# A nanobody against a bacterial response regulator

A phenylalanine was the lone aromatic residue of this site on a bacterial response regulator. Nearby lay leucine, methionine and valine side chains from a helix, a proline-containing loop, and several acidic groups. The surface thus offered both nonpolar patches to cover and carboxylates to pair with. All structures and binding outcomes described here came from computation, and none was measured.

Target sequence: MEKTRIMIVEDESKLIMLMEEVLSDVGYYICKSVTSGEEAIKSVEQEKPDIILMDIDLNGKMDGIEAAREIRSRFSIPIIFLTGHKDKETKERAKFVEPSGYFIKPVEFEDLKLKIDNILLSIKKR

Starting nanobody: QVQLQESGGGLVQPGGSLRLSCAASGTSTISDYAGWYRQAPGKERELVASITRSGLTQYAESVEGRFTISRDNVKNTLYLQMNSLKPEDTAMYYCRDGSTKSWGQGTQVTVSS

Predicted complex (target, then binder):
């Protein structure tokens, strides 16, 4: 049975470790964790994740929404945004990428797991 | 059978402290992923703090630096140390682990002068 492959894009190392532990404990496989939008774009083709968990606030010139836009232009991989931002402006910017989900930190992992499973089930039913 | 019992709430002045406890029995495994939640009147329940199997923690922004989640695997007990309490922290507090599907009665925290 093939585990769901998740790529994490997050610049806070402690949060990466937390997500890797919790998501692995519930049966997902973290195929790659990267800390910048540029690394995420480079890694997607090689890692071929089933889903990407993308922090909007990333270090560097590119934020997570811009990274997601670039990935979406080349691949059809579901993207779930994670963010500390509650403001409408950030949420409206994110909508243009057509993300599969949008979560405010701190992450409620039971809700995240349900969302991931539902997204992947809907893809398989096509 | 999973049973979680919250305790330690009460009435406290702003700036005060409380320590909440969540005792687990039966097949509950608070040694895995576990958390504290709260619900104020008229608001949705929110995650306040969580702790992973290895002890990694996350906190809501509104409580970071003031609250500390911890656990004692020997006693099978989860804790929430709440310092520098504010009126905004007034809520019913609940604990939960990954195996628990229903909410308990909770423990009330009221911060009022």
């Amino acid at each position: 049975m093939e585990k769901t492959r998740i790529m994490i894009v997050e610049d806070e190392s402690k949060l990466i470790m937390l997500m890797e532990e919790v998501l692995s404990d519930v049966g997902y496989y973290i195929c790659k964790s990267v800390t910048s939008g540029e690394e995420a774009i480079k890694s997607v083709e090689q890692e071929k994740p089933d889903i990407i968990l993308m922090d909007i606030d990333l270090n560097g010139k590119m934020d997570g929404i811009e990274a997601a836009r670039e990935i979406r232009s080349r691949f059809s991989i579901p993207i779930i945004f994670l963010t500390g931002h509650k403001d409408k402006e950030t949420k409206e910017r994110a909508k243009f990428v057509e993300p599969s989900g949008y979560f405010i930190k701190p992450v409620e992992f039971e809700d995240l797991k349900l969302k991931i499973d539902n997204i992947l089930l809907s893809i398989k039913k096509r | 059978q999973v049973q979680l019992q919250e305790s330690g709430g009460g009435l406290v002045q702003p700036g005060g402290s409380l320590r909440l406890s969540c005792a687990a029995s039966g097949t509950s495994t608070i040694s895995d992923y576990a958390g504290w939640y709260r619900q104020a009147p008229g608001k949705e329940r929110e995650l306040v703090a969580s702790i992973t199997r290895s002890g990694l923690t996350q906190y809501a922004e509104s409580v970071e630096g003031r609250f500390t989640i911890s656990r004692d695997n020997v006693k099978n007990t989860l804790y929430l140390q709440m310092n520098s309490l504010k009126p905004e922290d007034t809520a019913m507090y609940y604990c939960r682990d990954g195996s628990t599907k229903s909410w308990g009665q909770g423990t009330q925290v009221t911060v009022s002068s």

Numbering runs sequentially along each chain, without an antibody scheme, and every mutation was in the binder.

In the starting model, binder Y33 in CDR1 lay against target V22 and F109. CDR2 followed the target helix: binder T52, R53 and S54 hydrogen-bonded to target E21, R53 formed salt bridges with E21 and D25, and binder L56 covered target M17 and L18. At the target's loop, binder Q58 hydrogen-bonded to the V107 backbone, framework residues L47 and A60 rested on P106, and framework Y37 hydrogen-bonded to E108.

## Candidate 1: Y33L and T52H

With Y33L in CDR1 and T52H in CDR2, the nanobody ranked better than the starting design. Binder L33 covered target V22 and F109 with a smaller side chain than tyrosine. Binder H52 exchanged threonine's hydrogen bond to target E21 for one to D25 and lay against E21 and V22, although binder R53 lost its hold on E21. An imidazole can cover nonpolar surface while donating a hydrogen bond, which may suit this boundary. The two effects could not be separated, and both mutations were carried forward.

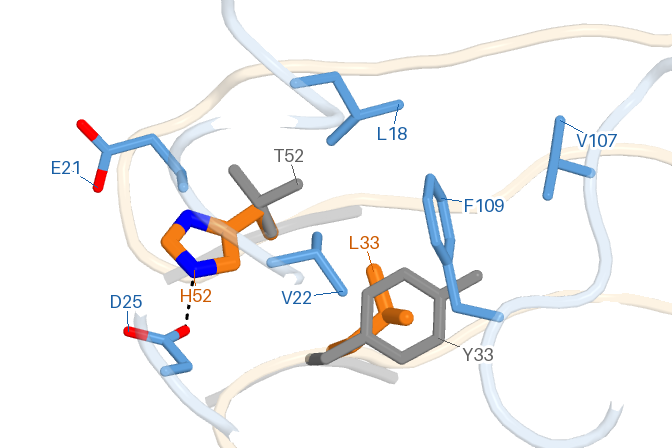
T52H and Y33L near target E21, V22, D25 and F109, with old side chains gray, new ones orange and target residues blue. The close-ups each come from a single predicted structure, whose polar contacts are dashed; the text follows the consensus of the predictions, so the two can differ.

## Candidate 2: D32N and H52Y

The pair D32N and H52Y underperformed badly in silico against the best design so far. In CDR1, binder N32 replaced a like-charge encounter with target D25 by a hydrogen bond, ordinarily a favorable exchange. Binder Y52 spread across target L18, E21 and V22 but lacked histidine's bond to D25. That loss, or the larger ring, may have outweighed any gain. Neither mutation was kept.

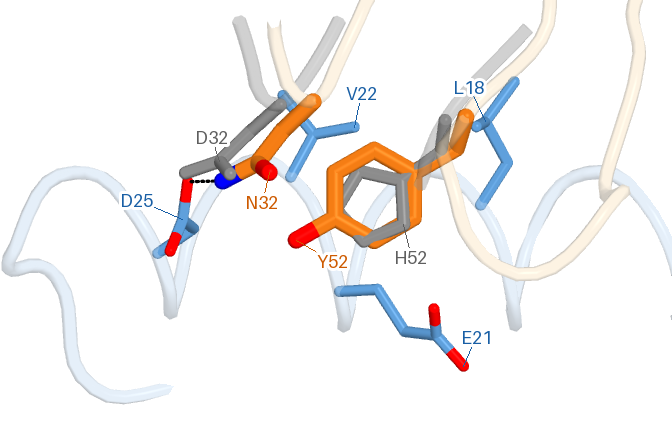
H52Y and D32N beside target L18, E21, V22 and D25.

## Candidate 3: L33F and L56Y

Introducing L33F and L56Y was predicted to be strongly deleterious. Binder F33 added contact with target L18, while Y56 left target M17 and E21 for K14, L15 and a hydrogen bond to E12. The pose shifted, bringing a salt bridge between binder E46 and target K86 but breaking the bond from binder H52 to target D25. The two rings may have been too bulky for the earlier arrangement, and both were discarded.

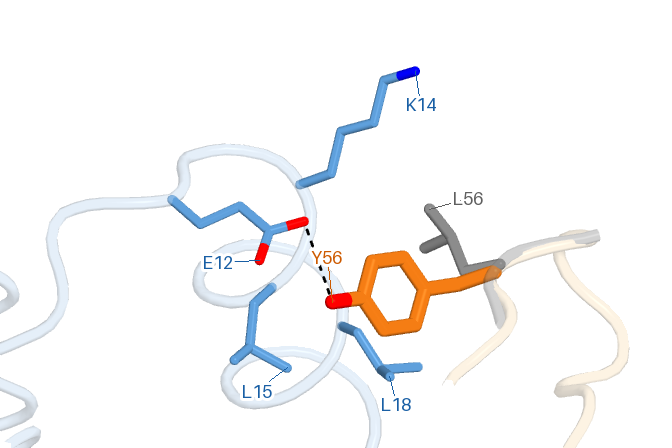
L56Y near target E12, K14, L15 and L18, with the old binder superimposed on the new pose.

## Candidate 4: L33Q and L56H

Replacing the same leucines through L33Q and L56H gave a candidate that ranked far worse. Binder Q33 still touched target F109 but no longer V22. Binder H56 stayed on target M17 and L18 and hydrogen-bonded to E21. Polar groups beside nonpolar surface must shed water, a cost the new bond plausibly failed to repay. The leucines stayed.

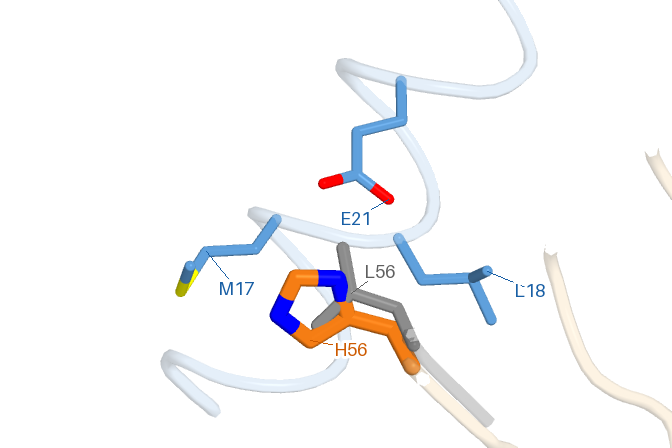
L56H beside target M17, L18 and E21.

## Candidate 5: D32Y, S54P and L56K

Together, D32Y, S54P and L56K ranked far worse, and the complex could not be modelled reliably. Previously, binder D32 had sat near target D25, S54 had grazed target E21, and L56 had covered target M17, L18 and E21. Lysine would bring charge to a largely nonpolar patch, and proline would constrain CDR2, but the cause remained open. All three were dropped.

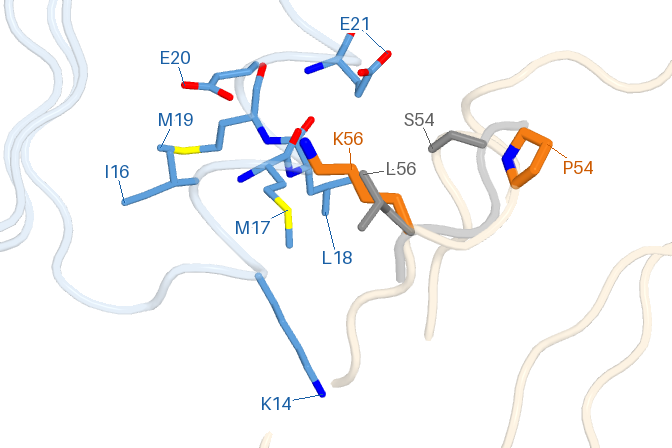
L56K and S54P near target M17, L18 and E21, with the variant overlaid on the earlier design's pose.

## Candidate 6: L33F, Y59V and K101Y

The combination of L33F, Y59V and K101Y underperformed by a wide margin in silico and was set aside. Binder F33 touched target V22 and F109, just as leucine had. Binder position 59 in CDR2 remained marginal to target P106, and position 101 in CDR3 made no lasting contact with either side chain. The contacts did not explain the decline.

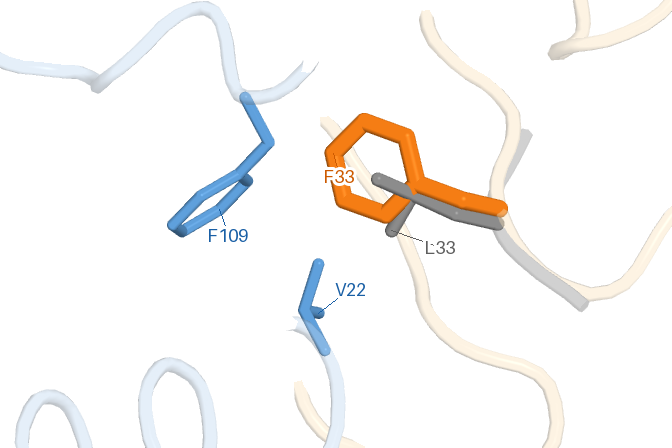
L33F against target V22 and F109.

## Candidate 7: L33F and R96I

Pairing L33F with R96I in CDR3 was predicted to be highly deleterious, and no dependable pose emerged. Binder R96 had formed a salt bridge with target E110, which isoleucine cannot do. Losing it was a plausible cause, although the ring introduced where binder L33 had met target V22 and F109 could also have contributed. Neither change was retained.

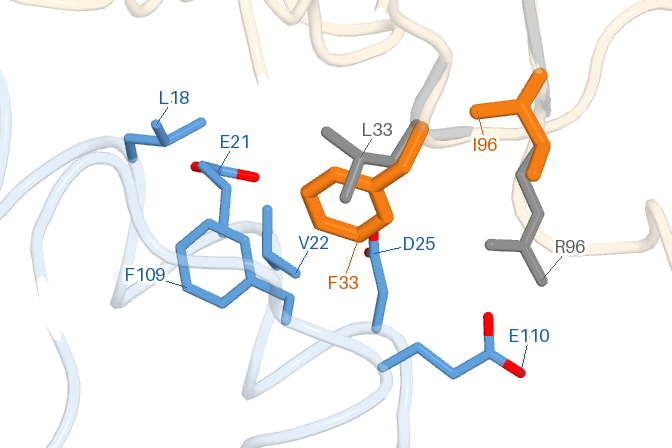
L33F and R96I near target V22, F109 and E110, with the variant placed on the earlier design's pose.

## Candidate 8: H52I and S54P

A candidate carrying H52I and S54P ranked far worse, with its placement on the target uncertain. Isoleucine could not reproduce the hydrogen bond from binder H52 to target D25. Binder S54 had only brushed target E21, but proline removes a backbone NH and may have distorted the loop. Both mutations were left behind.

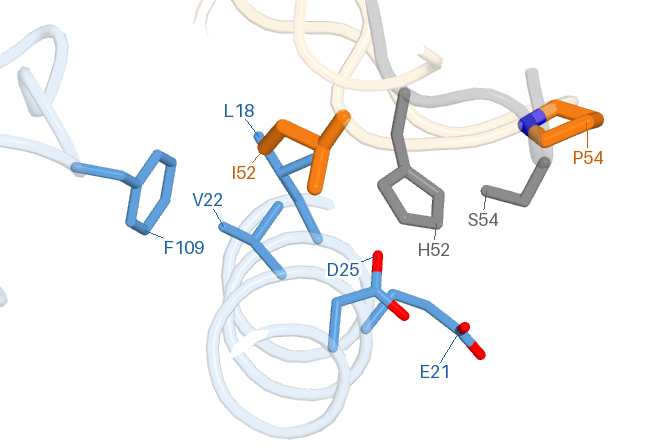
H52I and S54P near target E21, V22 and D25, with the variant superimposed on the earlier design's pose.

## Candidate 9: T57R and R96G

With T57R and R96G, the design underperformed in silico. Binder R57 in CDR2, like threonine before it, scarcely reached target L18. Binder G96 gave up the salt bridge to target E110, which binder S99 now touched instead, and binder L56 lost contact with target E21. The missing charge pair seemed the likeliest reason, consistent with candidate 7. The best design so far was unchanged.

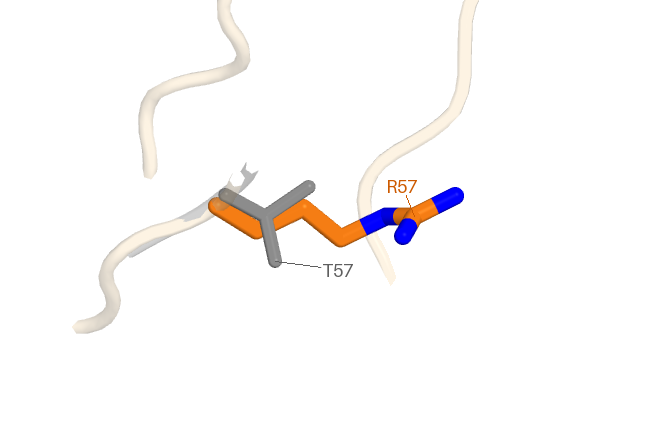
T57R, with no target residue near enough to be drawn.

## Candidate 10: H52S, L56V and K101R

The mutations H52S, L56V and K101R were jointly predicted to be strongly deleterious. Binder S52 hydrogen-bonded to target E21, and binder R53 and S54 regained bonds to that glutamate, recalling the starting design. However, position 52 lost target V22 and D25, and the shorter V56 kept target M17 and L18 but not E21. Binder R101 stayed clear of the target. Extra bonds to E21 apparently could not replace what was lost, and the candidate was dropped.

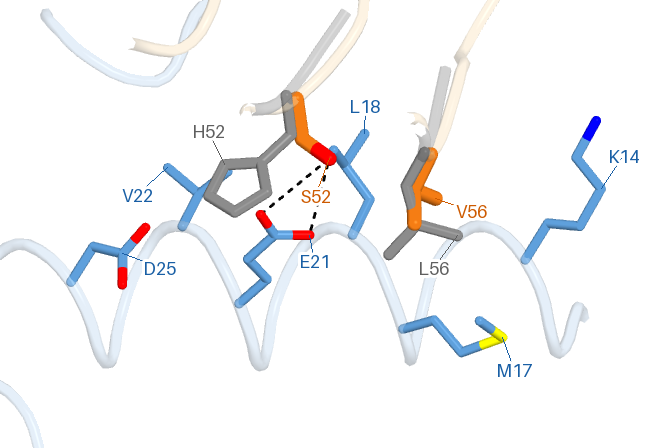
L56V and H52S beside target M17, L18, E21, V22 and D25.

## Candidate 11: I30P and D32N

Two CDR1 mutations, I30P and D32N, outperformed the best design so far in silico and were carried forward. Binder N32 rested against target D25 without aspartate's negative charge, presumably easing repulsion. Binder position 30 had no persistent target contact before or after, though proline might have stiffened the loop. Because D32N had also appeared in candidate 2, this result cast suspicion on H52Y there, without establishing which mutation helped here.

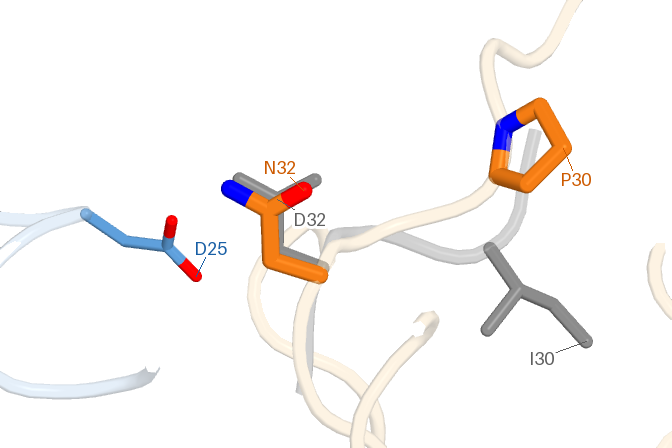
D32N and I30P with target D25.

## Candidate 12: H52Y and S54L

Combining H52Y with S54L yielded a design that ranked far worse and adopted a different pose. Binder Y52 left target E21, V22 and D25 for L15, L18, P106 and F109, hydrogen-bonding to the V107 backbone. Binder L54 settled on target M17 and L18, whereas serine had skimmed E21. The new nonpolar contacts apparently did not make up for the original arrangement, and neither mutation was adopted.

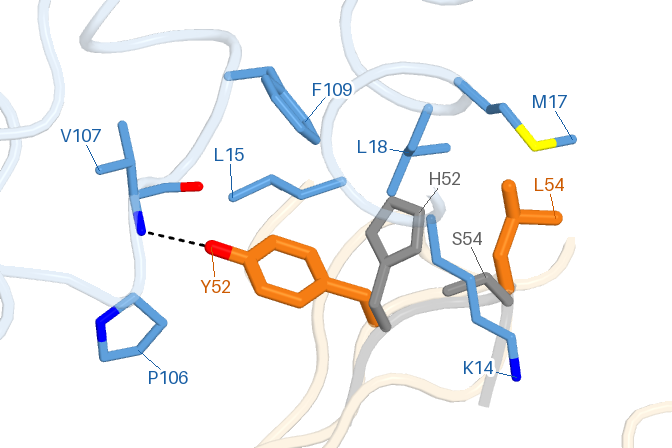
H52Y and S54L near target M17, L18, P106, V107 and F109, with the old binder overlaid on the new pose.

## Candidate 13: A34V, T57S and G98S

The set A34V, T57S and G98S was predicted to be beneficial, and all three entered the best design so far. In CDR3, glycine had hardly reached target E110, whereas binder S98 lay against it and formed a hydrogen bond. A small hydroxyl suits a carboxylate, making this the most visible explanation, though it was not tested alone. Binder V34 made no sustained target contact, and S57 remained peripheral to target L18.

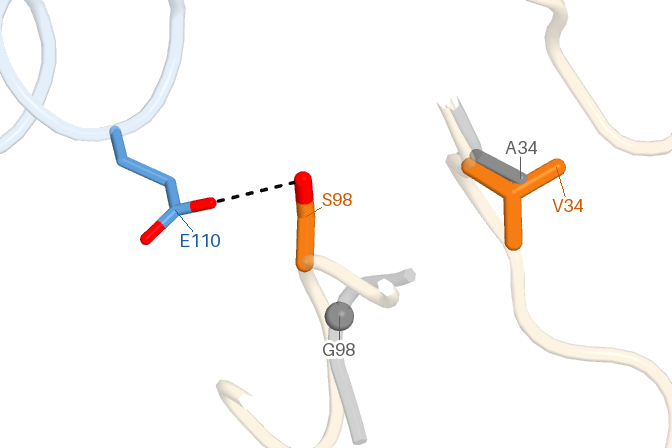
G98S and A34V with target E110.

## Candidate 14: S57Q and Q58V

The neighboring CDR2 mutations S57Q and Q58V ranked far worse and gave no trustworthy pose. Binder S57 had made little contact, but Q58 had lain across target L18, P106 and V107 while hydrogen-bonding to the V107 backbone. Valine lacks both the reach and the amide, which probably mattered. Both changes were discarded.

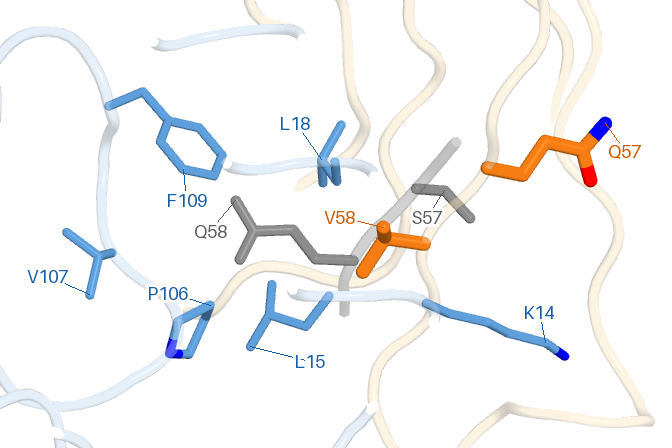
Q58V and S57Q near target L18, P106, V107 and F109.

## Candidate 15: Q58L and S98T

Q58L with S98T underperformed severely in silico. Binder L58 touched target L18, P106 and F109 but lost the backbone bond to V107. Binder T98 still touched target E110, yet no longer hydrogen-bonded to it despite having a hydroxyl. Nonpolar contact seemed a poor substitute for these directional bonds, so glutamine and serine stayed.

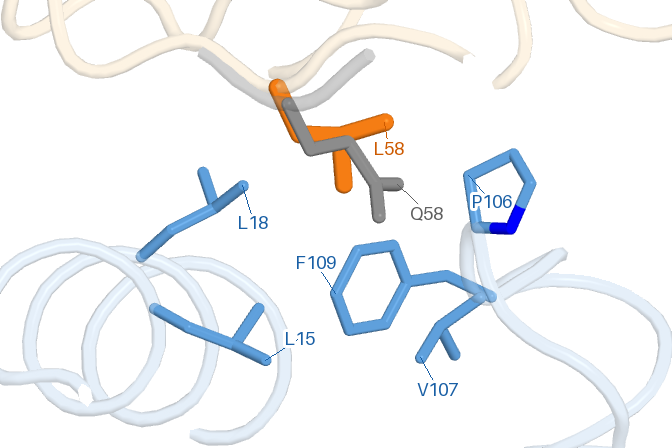
Q58L among target L18, P106, V107 and F109.

## Candidate 16: N32Y, L33F and Y59H

The candidate with N32Y, L33F and Y59H ranked worse and was not kept. Binder Y32 extended from target D25 to V26, F33 retained target V22 and F109, and H59 stayed at the fringe of target P106. Binder R53 even gained a salt bridge with target D25. These contacts offered no clear reason for the drop.

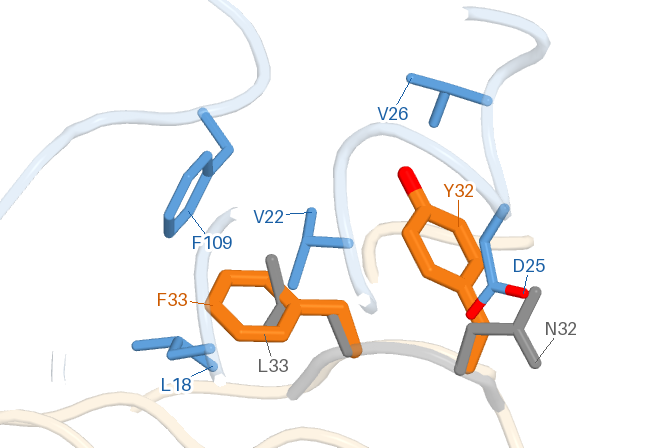
L33F and N32Y beside target V22, D25, V26 and F109.

## Candidate 17: H52F and Y59R

H52F and Y59R together were predicted to be strongly deleterious, leaving the pose unresolved. Phenylalanine kept a ring where binder H52 had met target E21 and V22, but offered no donor for D25, a plausible liability. Binder Y59 had made only glancing contact with target P106, and arginine's effect there was unknown. Neither was carried forward.

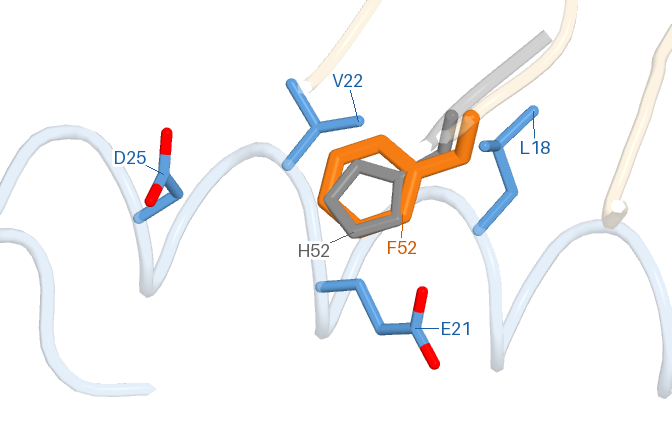
H52F near target L18, E21, V22 and D25.

## The final design and what the target favors

Candidate 13 was the best overall, carrying I30P, D32N, Y33L, A34V, T52H, T57S and G98S. It ranked far better than the start, and its interface was predicted with confidence.

Final nanobody: QVQLQESGGGLVQPGGSLRLSCAASGTSTPSNLVGWYRQAPGKERELVASIHRSGLSQYAESVEGRFTISRDNVKNTLYLQMNSLKPEDTAMYYCRDSSTKSWGQGTQVTVSS

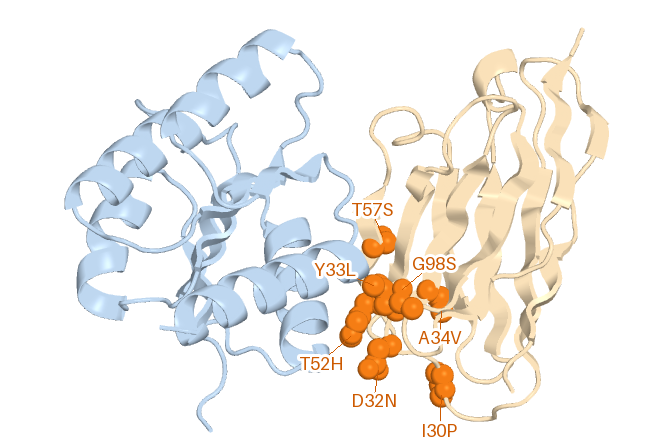
The final complex, with the target pale blue, the binder pale orange and side chains differing from the start as orange spheres.

Because mutations always came in groups, preferences at single positions remain inferences. The predictions favored leucine on the nonpolar patches: binder L33 on target V22 and F109, and binder L56 on target M17 and L18. Binder Y37, L47 and A60, never varied, supported the interface at target P106 and E108.

Polar sites appeared to need well-placed partners. Binder H52 covered target E21 and V22 while bonding to D25, with neutral N32 alongside. Binder Q58 supplied an amide for the target V107 backbone, and binder R96 and S98 gave target E110 a positive charge and a small hydroxyl.

The predictions argued against phenylalanine or glutamine at binder position 33, proline at 54, negative charge beside target D25, and replacing binder H52, L56, Q58 or R96 with any residue tried. Overall, they favored moderately sized aliphatic side chains on the nonpolar surface, bordered by polar groups that reach D25, the V107 backbone and E110 of the target.